Researcher: The target is a DSBA-like thioredoxin domain-containing protein from Thermomonosporaceae: MAYVVYGDFNCPYSYLASLRVDELVRRGGHGVEWRAVEHDPRLPLTGSPSGAAADAWARELRDVAGLARFGEAVPDAPPPVVSNTGAAVAAYAEALTDGLADEVRRALFHAIWVDGRHVSSPYEIRRIVAELMYPRTLPDGHRYGPDLPMPVDAGRVAAGTERRFGATVSVLGGPLTVTGQRRVERWRQEWRSLTPVVPALVCPDGTLLPGLDGLARLAELLDGPPPAAAAPVNAERGLARAA

The starting nanobody, numbered sequentially along its chain, is: EVQLVESGGGLVQPGGSLRLSCAASGRISSIPYMAWYRQAPGKGRELVAGITSDGSTDYADSVKGRFTISRDNAKNTLYLQMNSLRPEDTAVYYCAAFVAVSAGDGINERAARAYWGQGTLVTVSS

The two are predicted to dock like this:
């Protein structure tokens, strides 16, 4: 069926996995599904300053950079604050329903690992997501965005964008939907039944490749020839034996 | 690098018991998380039971109350006591060690390298 990746936005190895998933999705031929989780239940809701562990972070990011492929940009320093990712996970869960999952995943990882932003706050999540949901110009020329007033025809905006995000992470201010909440809880339960580690890859045949094994498999898929219009059932790279 | 060797698998009747052992080449007291996994024919590898270095345990719902994971740091060995065995417990059982790759404090915060044993077969049938 499809590859499934469990990852956390504040994990630099998950960031690397996300870059590889983006390239696989761009190529086509491999079904890849991302499931967002929070891997560290002890992290404060306001995040944790990274400076107290600066040497440990520098070493870890050097290790991550050593795993990078050509074109995979890995920063040499963490964000100043390691974000709590509860709000990010919720925004991603809503984005899946809204057909914006890849865009939101990419934007949230970029905000943390390229821009160094602190995204523990639902308000910062909303700012990032709003830029994706509301094009500056609607088909009828109406304009809005995160810094503009709400549009006078909210009904047409809702129909055109659907109810995108709940609760405090929505530009419309709505709560997290029941579907989004169930999705977040389901992903957490699935991941906990598989491994304590992020990233974690589940192959179409059910093989679990936790952590660095999952990252390596994603690289193998990218190093192989791009699939034709439909991937062969017996493609060697997609059928590599489990650990 | 950690080498893991499982033993104790075999054929057992339903309702029976087995004790699996996993001998480690490295000092397991420094390994943050160890676990038993199983893989039945035609299925994915699933977590059966896990144990942290401080002794906290977790179990799959399907084995709670029947299986017990433990670690003996002095003997450098991980155990899985399996009681009240059922035919659906038939699988290859794997020992796994999750070792932090970075200087982070826990396996759940950063990344881990997983080391796997070669597995031991458990067959539950009359």
């Amino acid at each position: 069926m499809a590859y499934v990746v469990y990852g956390d936005f504040n994990c630099p190895y998950s960031y690397l996995a996300s870059l590889r998933v983006d390239e696989l999705v761009r190529r086509g031929g491999h079904g890849v599904e991302w499931r967002a989780v929070e891997h560290d239940p002890r992290l404060p809701l306001t995040g944790s300053p990274s400076g107290a562990a600066a040497d440990a972070w520098a070493r870890e990011l050097r290790d991550v950079a050593g795993l990078a492929r050509f074109g995979e940009a890995v920063p040499d320093a963490p964000p100043p604050v390691v974000s709590n990712t509860g709000a990010a996970v919720a925004a991603y869960a809503e984005a899946l329903t809204d057909g914006l999952a890849d865009e939101v995943r990419r934007a949230l990882f970029h905000a943390i690992w390229v821009d160094g932003r602190h995204v523990s706050s639902p308000y910062e999540i909303r700012r990032i997501v709003a830029e994706l949901m509301y094009p500056r110009t609607l088909p009828d020329g109406h304009r809005y965005g995160p810094d503009l007033p709400m549009p006078v025809d909210a009904g047409r905006v809702a129909a055109g964008t659907e109810r995108r995000f709940g609760a405090t992470v929505s530009v419309l201010g709505g709560p997290l939907t029941v579907t989004g909440q169930r999705r977040v809880e389901r992903w957490r339960q699935e991941w906990r039944s598989l491994t304590p580690v992020v990233p974690a890859l589940v192959c179409p045949d059910g093989t679990l490749l936790p952590g660095l094994d999952g990252l390596a498999r994603l690289a193998e898929l990218l190093d192989g020839p791009p699939p034709a219009a439909a991937a062969p059932v017996n493609a060697e790279r997609g059928l590599a034996r489990a650990a | 690098e950690v080498q893991l060797v499982e033993s104790g698998g075999g054929l057992v009747q339903p309702g029976g018991s087995l004790r699996l052992s996993c001998a480690a080449s490295g000092r397991i007291s420094s390994i943050p998380y160890m676990a038993w996994y199983r893989q039945a024919p035609g299925k994915g590898r699933e977590l059966v039971a896990g144990i942290t270095s401080d002794g906290s345990t977790d179990y799959a719902d399907s084995v709670k109350g029947r299986f017990t994971i433990s670690r003996d740091n002095a003997k450098n060995t991980l155990y899985l006591q399996m009681n009240s065995l059922r035919p659906e417990d038939t699988a290859v059982y794997y020992c796994a060690a999750f070792v932090a790759v970075s200087a982070g404090d826990g396996i759940n915060e950063r990344a881990a390298r997983a080391y796997w044993g070669q597995g031991t077969l458990v067959t539950v049938s009359s």

Modeller: None of these binders has been made or assayed; all structures and binding effects are predictions.

Researcher: What happens with E to R at position 109 and A to I at 111, in the binder's CDR3 loop?

Modeller: Computed binding stays about level, so the starting design remains the baseline. Position 109 loses its faint contact with target H39, while the larger isoleucine meets target V197 instead of Y13. The pose also shifts, making the mutations hard to read separately.

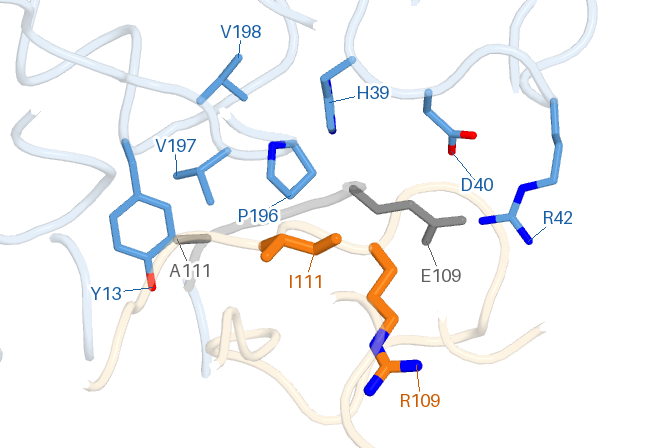
A to I at 111 and E to R at 109, with old side chains gray, new ones orange, and target residues including Y13, H39 and V197 blue. Throughout, dashed lines are the polar contacts of just the one model drawn; the discussion ignores those that don't recur across predictions.

Researcher: And I to F at position 107, with A to G at 111?

Modeller: The modelled interface improves, and both mutations enter the baseline. Phenylalanine rests against target P196 and V197, where isoleucine had no lasting contact. Glycine only grazes target Y13, which binder R110 now meets. Added nonpolar contact or a more adaptable loop could explain the gain.

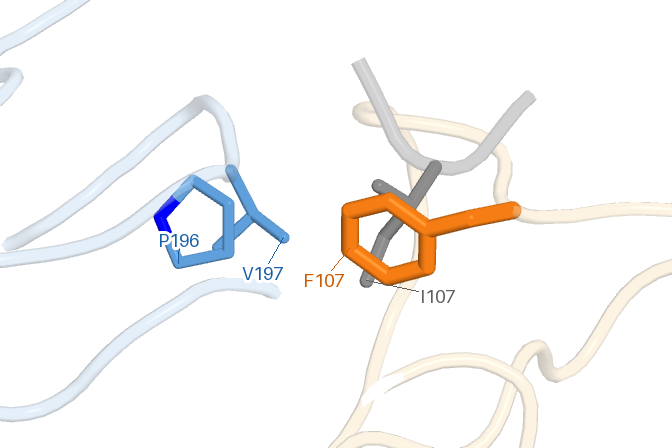
I to F at 107, with target P196 and V197.

Researcher: What about R to L at position 110 and A to F at 114, also in CDR3?

Modeller: Computed binding goes down sharply, with no reliable placement of the binder. Leucine cannot reproduce the arginine's salt bridge to target E60 or its hydrogen bond to H39. Phenylalanine may also crowd target P210, which alanine already touches.

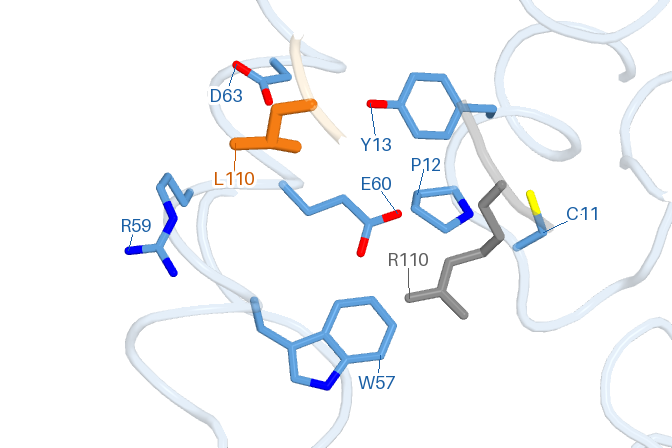
R to L at 110, overlaid on the earlier pose, with target C11, Y13 and E60.

Researcher: How does F to R at position 107 fare with A to G at 114?

Modeller: This pair is expected to hurt. Position 107 trades its contact with target P196 and V197 for a positive charge near target R42, probably a repulsion. Glycine also gives up alanine's contact with target P210.

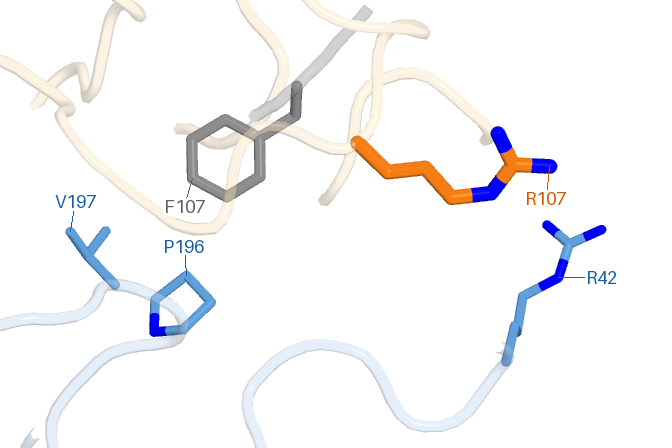
F to R at 107, with target R42, P196 and V197.

Researcher: And F to S at position 107 alone?

Modeller: Little changes in computed binding, and the baseline keeps F107. Serine merely brushes target H39, but contacts appear elsewhere, including binder R110 against target W57. The ring therefore seems dispensable, which cautions against crediting it with the earlier gain.

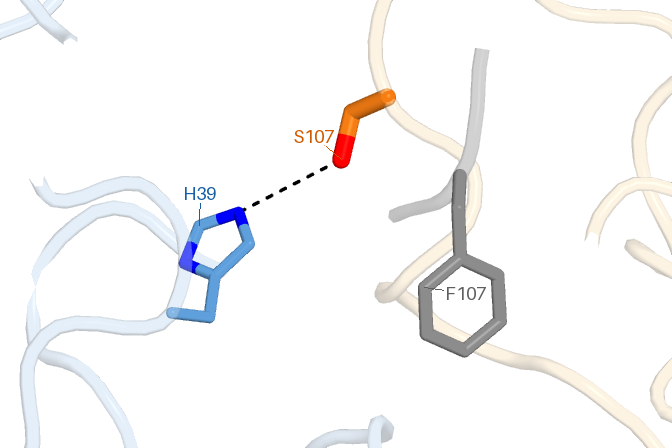
F to S at 107, with the old binder overlaid on the new pose beside target H39.

Researcher: What follows from G to Y at position 111 and R to W at 113?

Modeller: The modelled interface deteriorates severely, leaving no trustworthy pose. Glycine lies close to target Y13, V198 and L212, where a ring may not fit, and tryptophan cannot keep the arginine's salt bridge to target D213.

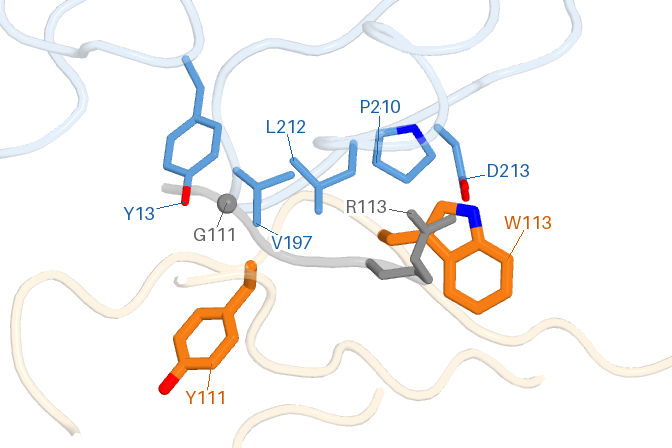
G to Y at 111 and R to W at 113, overlaid on the earlier pose, with target Y13, L212 and D213.

Researcher: Earlier in CDR3, what about F to V at position 98 and S to K at 102?

Modeller: They are expected to hurt badly, and the binder's placement becomes uncertain. Valine probably cannot cover target P196, V197 and P210 as phenylalanine does. Lysine replaces a serine that hydrogen-bonds to target D63, and may be too long despite its complementary charge.

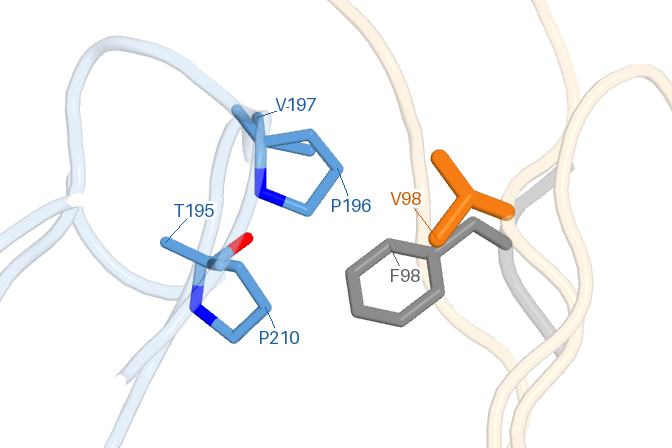
F to V at 98, with target P196, V197 and P210.

Researcher: And F to Y at position 98, with G to D at 104?

Modeller: Computed binding goes up substantially, making this design the baseline. Tyrosine preserves the ring's contacts and adds a hydrogen bond to target T195. Position 104 has no persistent contact before or after, and binder S102 loses its bond to target D63. The new hydroxyl is a plausible cause, though the mutations are not separated.

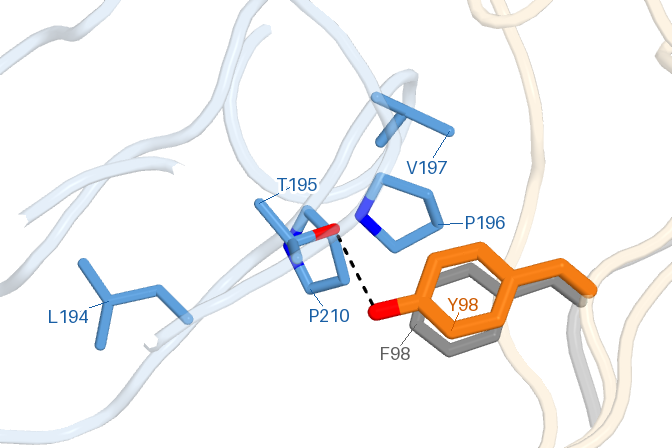
F to Y at 98, with target T195, P196, V197 and P210.

Researcher: In CDR1, what does Y to R at position 33 do?

Modeller: The modelled interface deteriorates. Both side chains touch target P196, and the binder's framework even gains hydrogen bonds to the target backbone at D205 and G206, so the contacts do not explain the loss. An aromatic face may simply suit proline better.

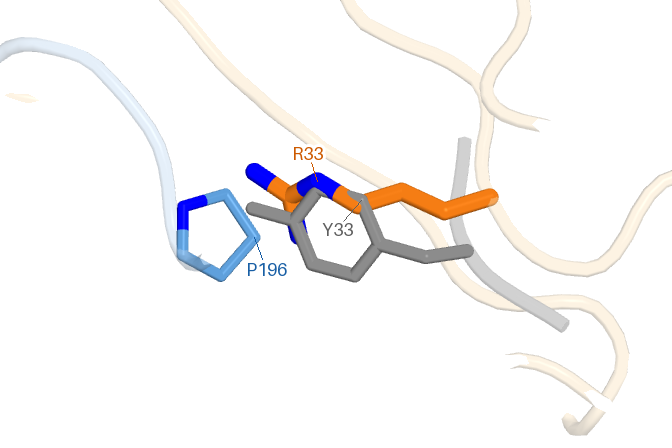
Y to R at 33, with target P196.

Researcher: What about A to V at position 114?

Modeller: That mutation is expected to help, and it joins the baseline. Alanine by now only skims target P210, whereas valine sits against it, plausibly filling a small nonpolar space. Binder G111 gains a backbone hydrogen bond with target L212 and binder A112 meets target V197, although binder R113 loses its salt bridge.

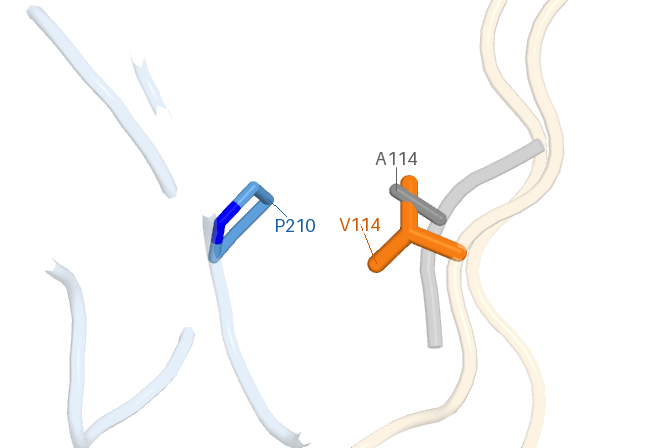
A to V at 114, with target P210.

Researcher: How about E to F at position 109 and R to K at 113?

Modeller: Computed binding holds roughly steady, so neither is kept. Phenylalanine adds contact with target V197 while retaining the backbone hydrogen bond to V198. Lysine exchanges contact with target L212 for a salt bridge to D213, with no evident net benefit from the pair.

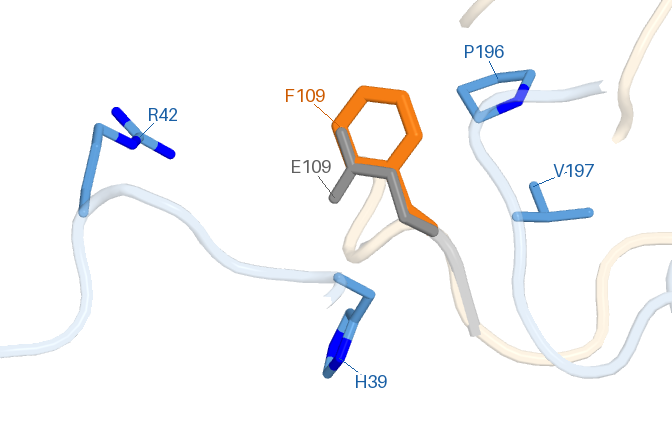
E to F at 109, with target H39, R42, P196 and V197.

Researcher: And Y to F at position 33, with Y to W at 98?

Modeller: The modelled interface deteriorates greatly. Position 33 still touches target P196, but tryptophan loses the hydrogen bond to target T195 and the contact with P210. Binder L47 and V101 lose contacts too, suggesting that the larger ring disturbs the wider fit.

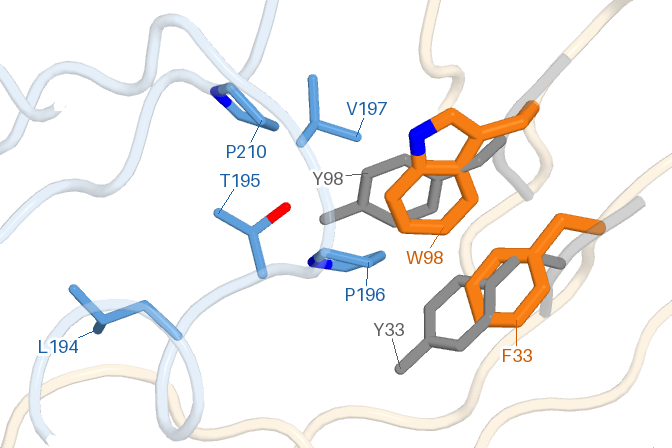
Y to W at 98 and Y to F at 33, with target T195, P196 and P210.

Researcher: What if Y to F at position 33 comes with G to R at 106 in CDR3?

Modeller: No appreciable effect is expected, and the baseline stands. Phenylalanine maintains contact with target P196, while neither residue at 106 engages the target steadily. This points to tryptophan as the likelier problem in the previous design.

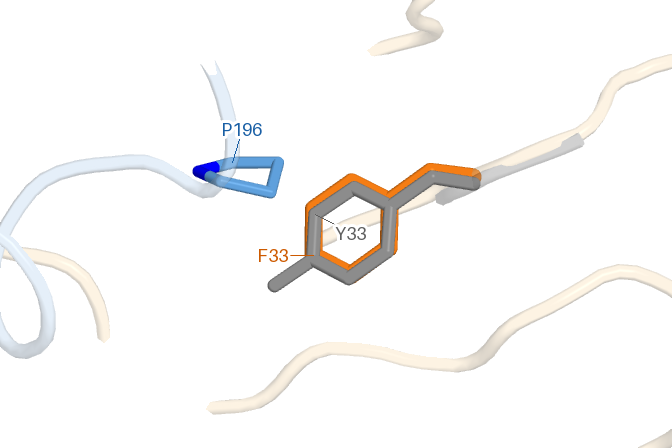
Y to F at 33, with target P196.

Researcher: What about A to D at position 112 and R to F at 113?

Modeller: Computed binding goes down steeply, and no dependable pose emerges. Alanine lies against target V197 and shares a backbone hydrogen bond with L212, so aspartate may bury a charge in a tight nonpolar spot. Replacing the arginine beside target L212 with a rigid ring could also contribute.

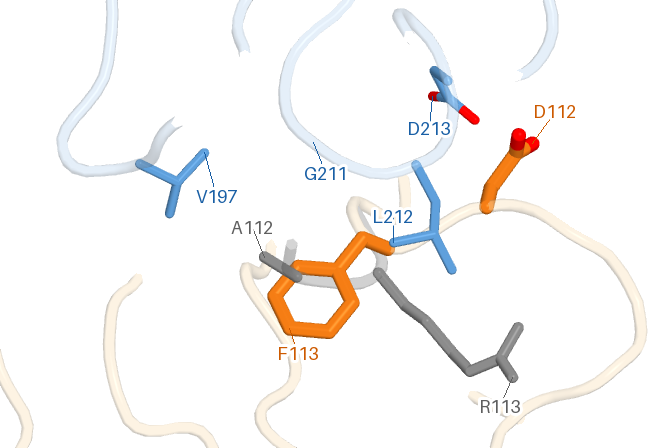
A to D at 112 and R to F at 113, overlaid on the earlier pose, with target V197, L212 and D213.

Researcher: And Y to F at position 33, with D to E at 58 in CDR2?

Modeller: The modelled interface is about as good as before, and neither mutation carries forward. Contact with target P196 persists. The longer glutamate reaches target R192 for a salt bridge that aspartate lacked, but binder G111 loses its backbone bond to target L212, perhaps offsetting it.

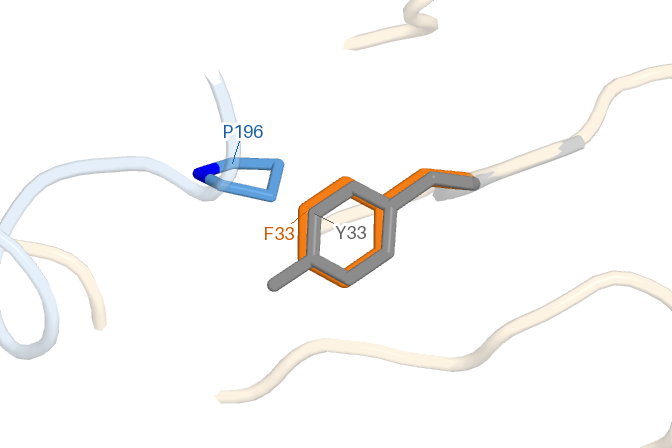
Y to F at 33, beside target P196.

Researcher: What do Y to N at position 98 and E to I at 109 do?

Modeller: Together they are expected to hurt considerably. Asparagine scarcely reaches target P196 and V197, and loses T195 and P210. Isoleucine shifts from target P196 to V197 but preserves the backbone bond to V198, so the missing ring is the likelier cause.

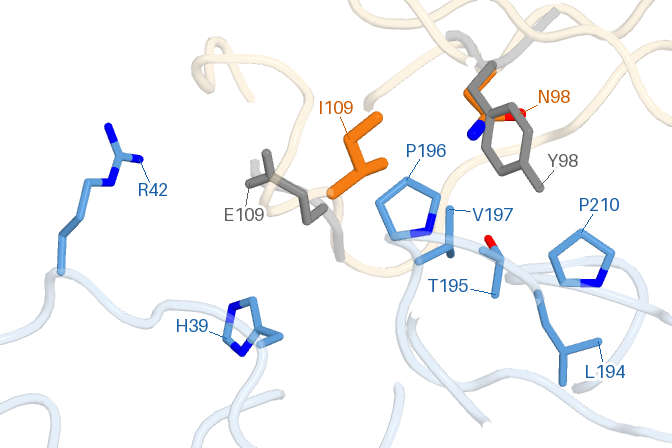
E to I at 109 and Y to N at 98, with target T195, P196, V197 and P210.

Researcher: And E to R at position 109 by itself?

Modeller: Computed binding is essentially unchanged, so E109 stays. Arginine keeps the contact with target P196 and the backbone bond to V198, adding a hydrogen bond to P196's backbone. Tolerance of a reversed charge suggests that the main chain matters more here than the side chain.

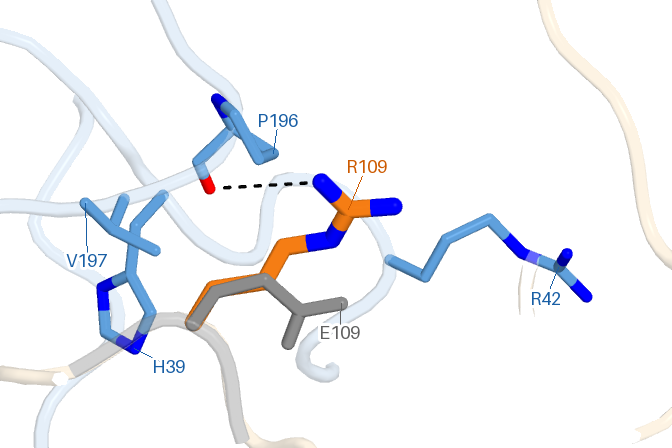
E to R at 109, with target H39, R42, P196 and V197.

Researcher: Which design is best overall?

Modeller: The one carrying Y98, D104, F107, G111 and V114. Its computed binding is far above the starting design's, and its interface is predicted with confidence: EVQLVESGGGLVQPGGSLRLSCAASGRISSIPYMAWYRQAPGKGRELVAGITSDGSTDYADSVKGRFTISRDNAKNTLYLQMNSLRPEDTAVYYCAAYVAVSADDGFNERGARVYWGQGTLVTVSS

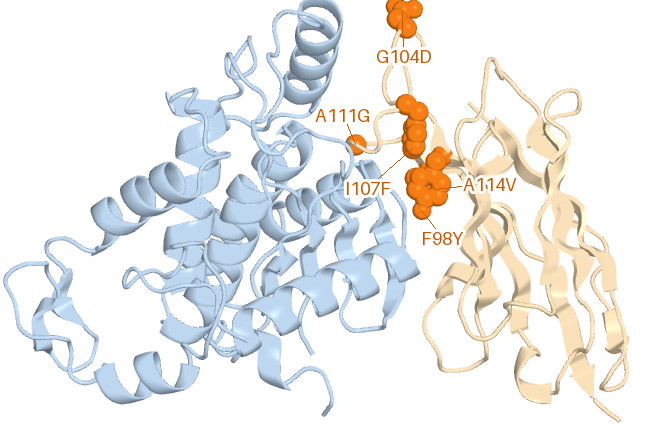
The whole final complex, with the target pale blue, the binder pale orange and side chains that differ from the start as orange spheres.

Researcher: What does this target want from a binder?

Modeller: The predictions favor close coverage of target P196, V197 and P210. On the binder, that means tyrosine at 98, which also bonds to target T195, tyrosine or phenylalanine at 33, and a compact nonpolar valine at 114. Framework Y37, L47 and W116 extend the contact, though no design varies them.

They also favor keeping binder R110 against target H39 and E60, and small residues at binder 111 and 112, where the loop makes backbone hydrogen bonds with target V198 and L212. Binder 109 accepts quite different side chains, and 107 accepts serine as well as phenylalanine.

They disfavor arginine at binder 33. With less certainty, because these mutations come in pairs, they also disfavor shrinking 98 or enlarging it to tryptophan, arginine at 107, losing R110, aspartate at 112, and aromatic bulk at 111, 113 or 114. An extra salt bridge or hydrogen bond does not reliably raise computed binding.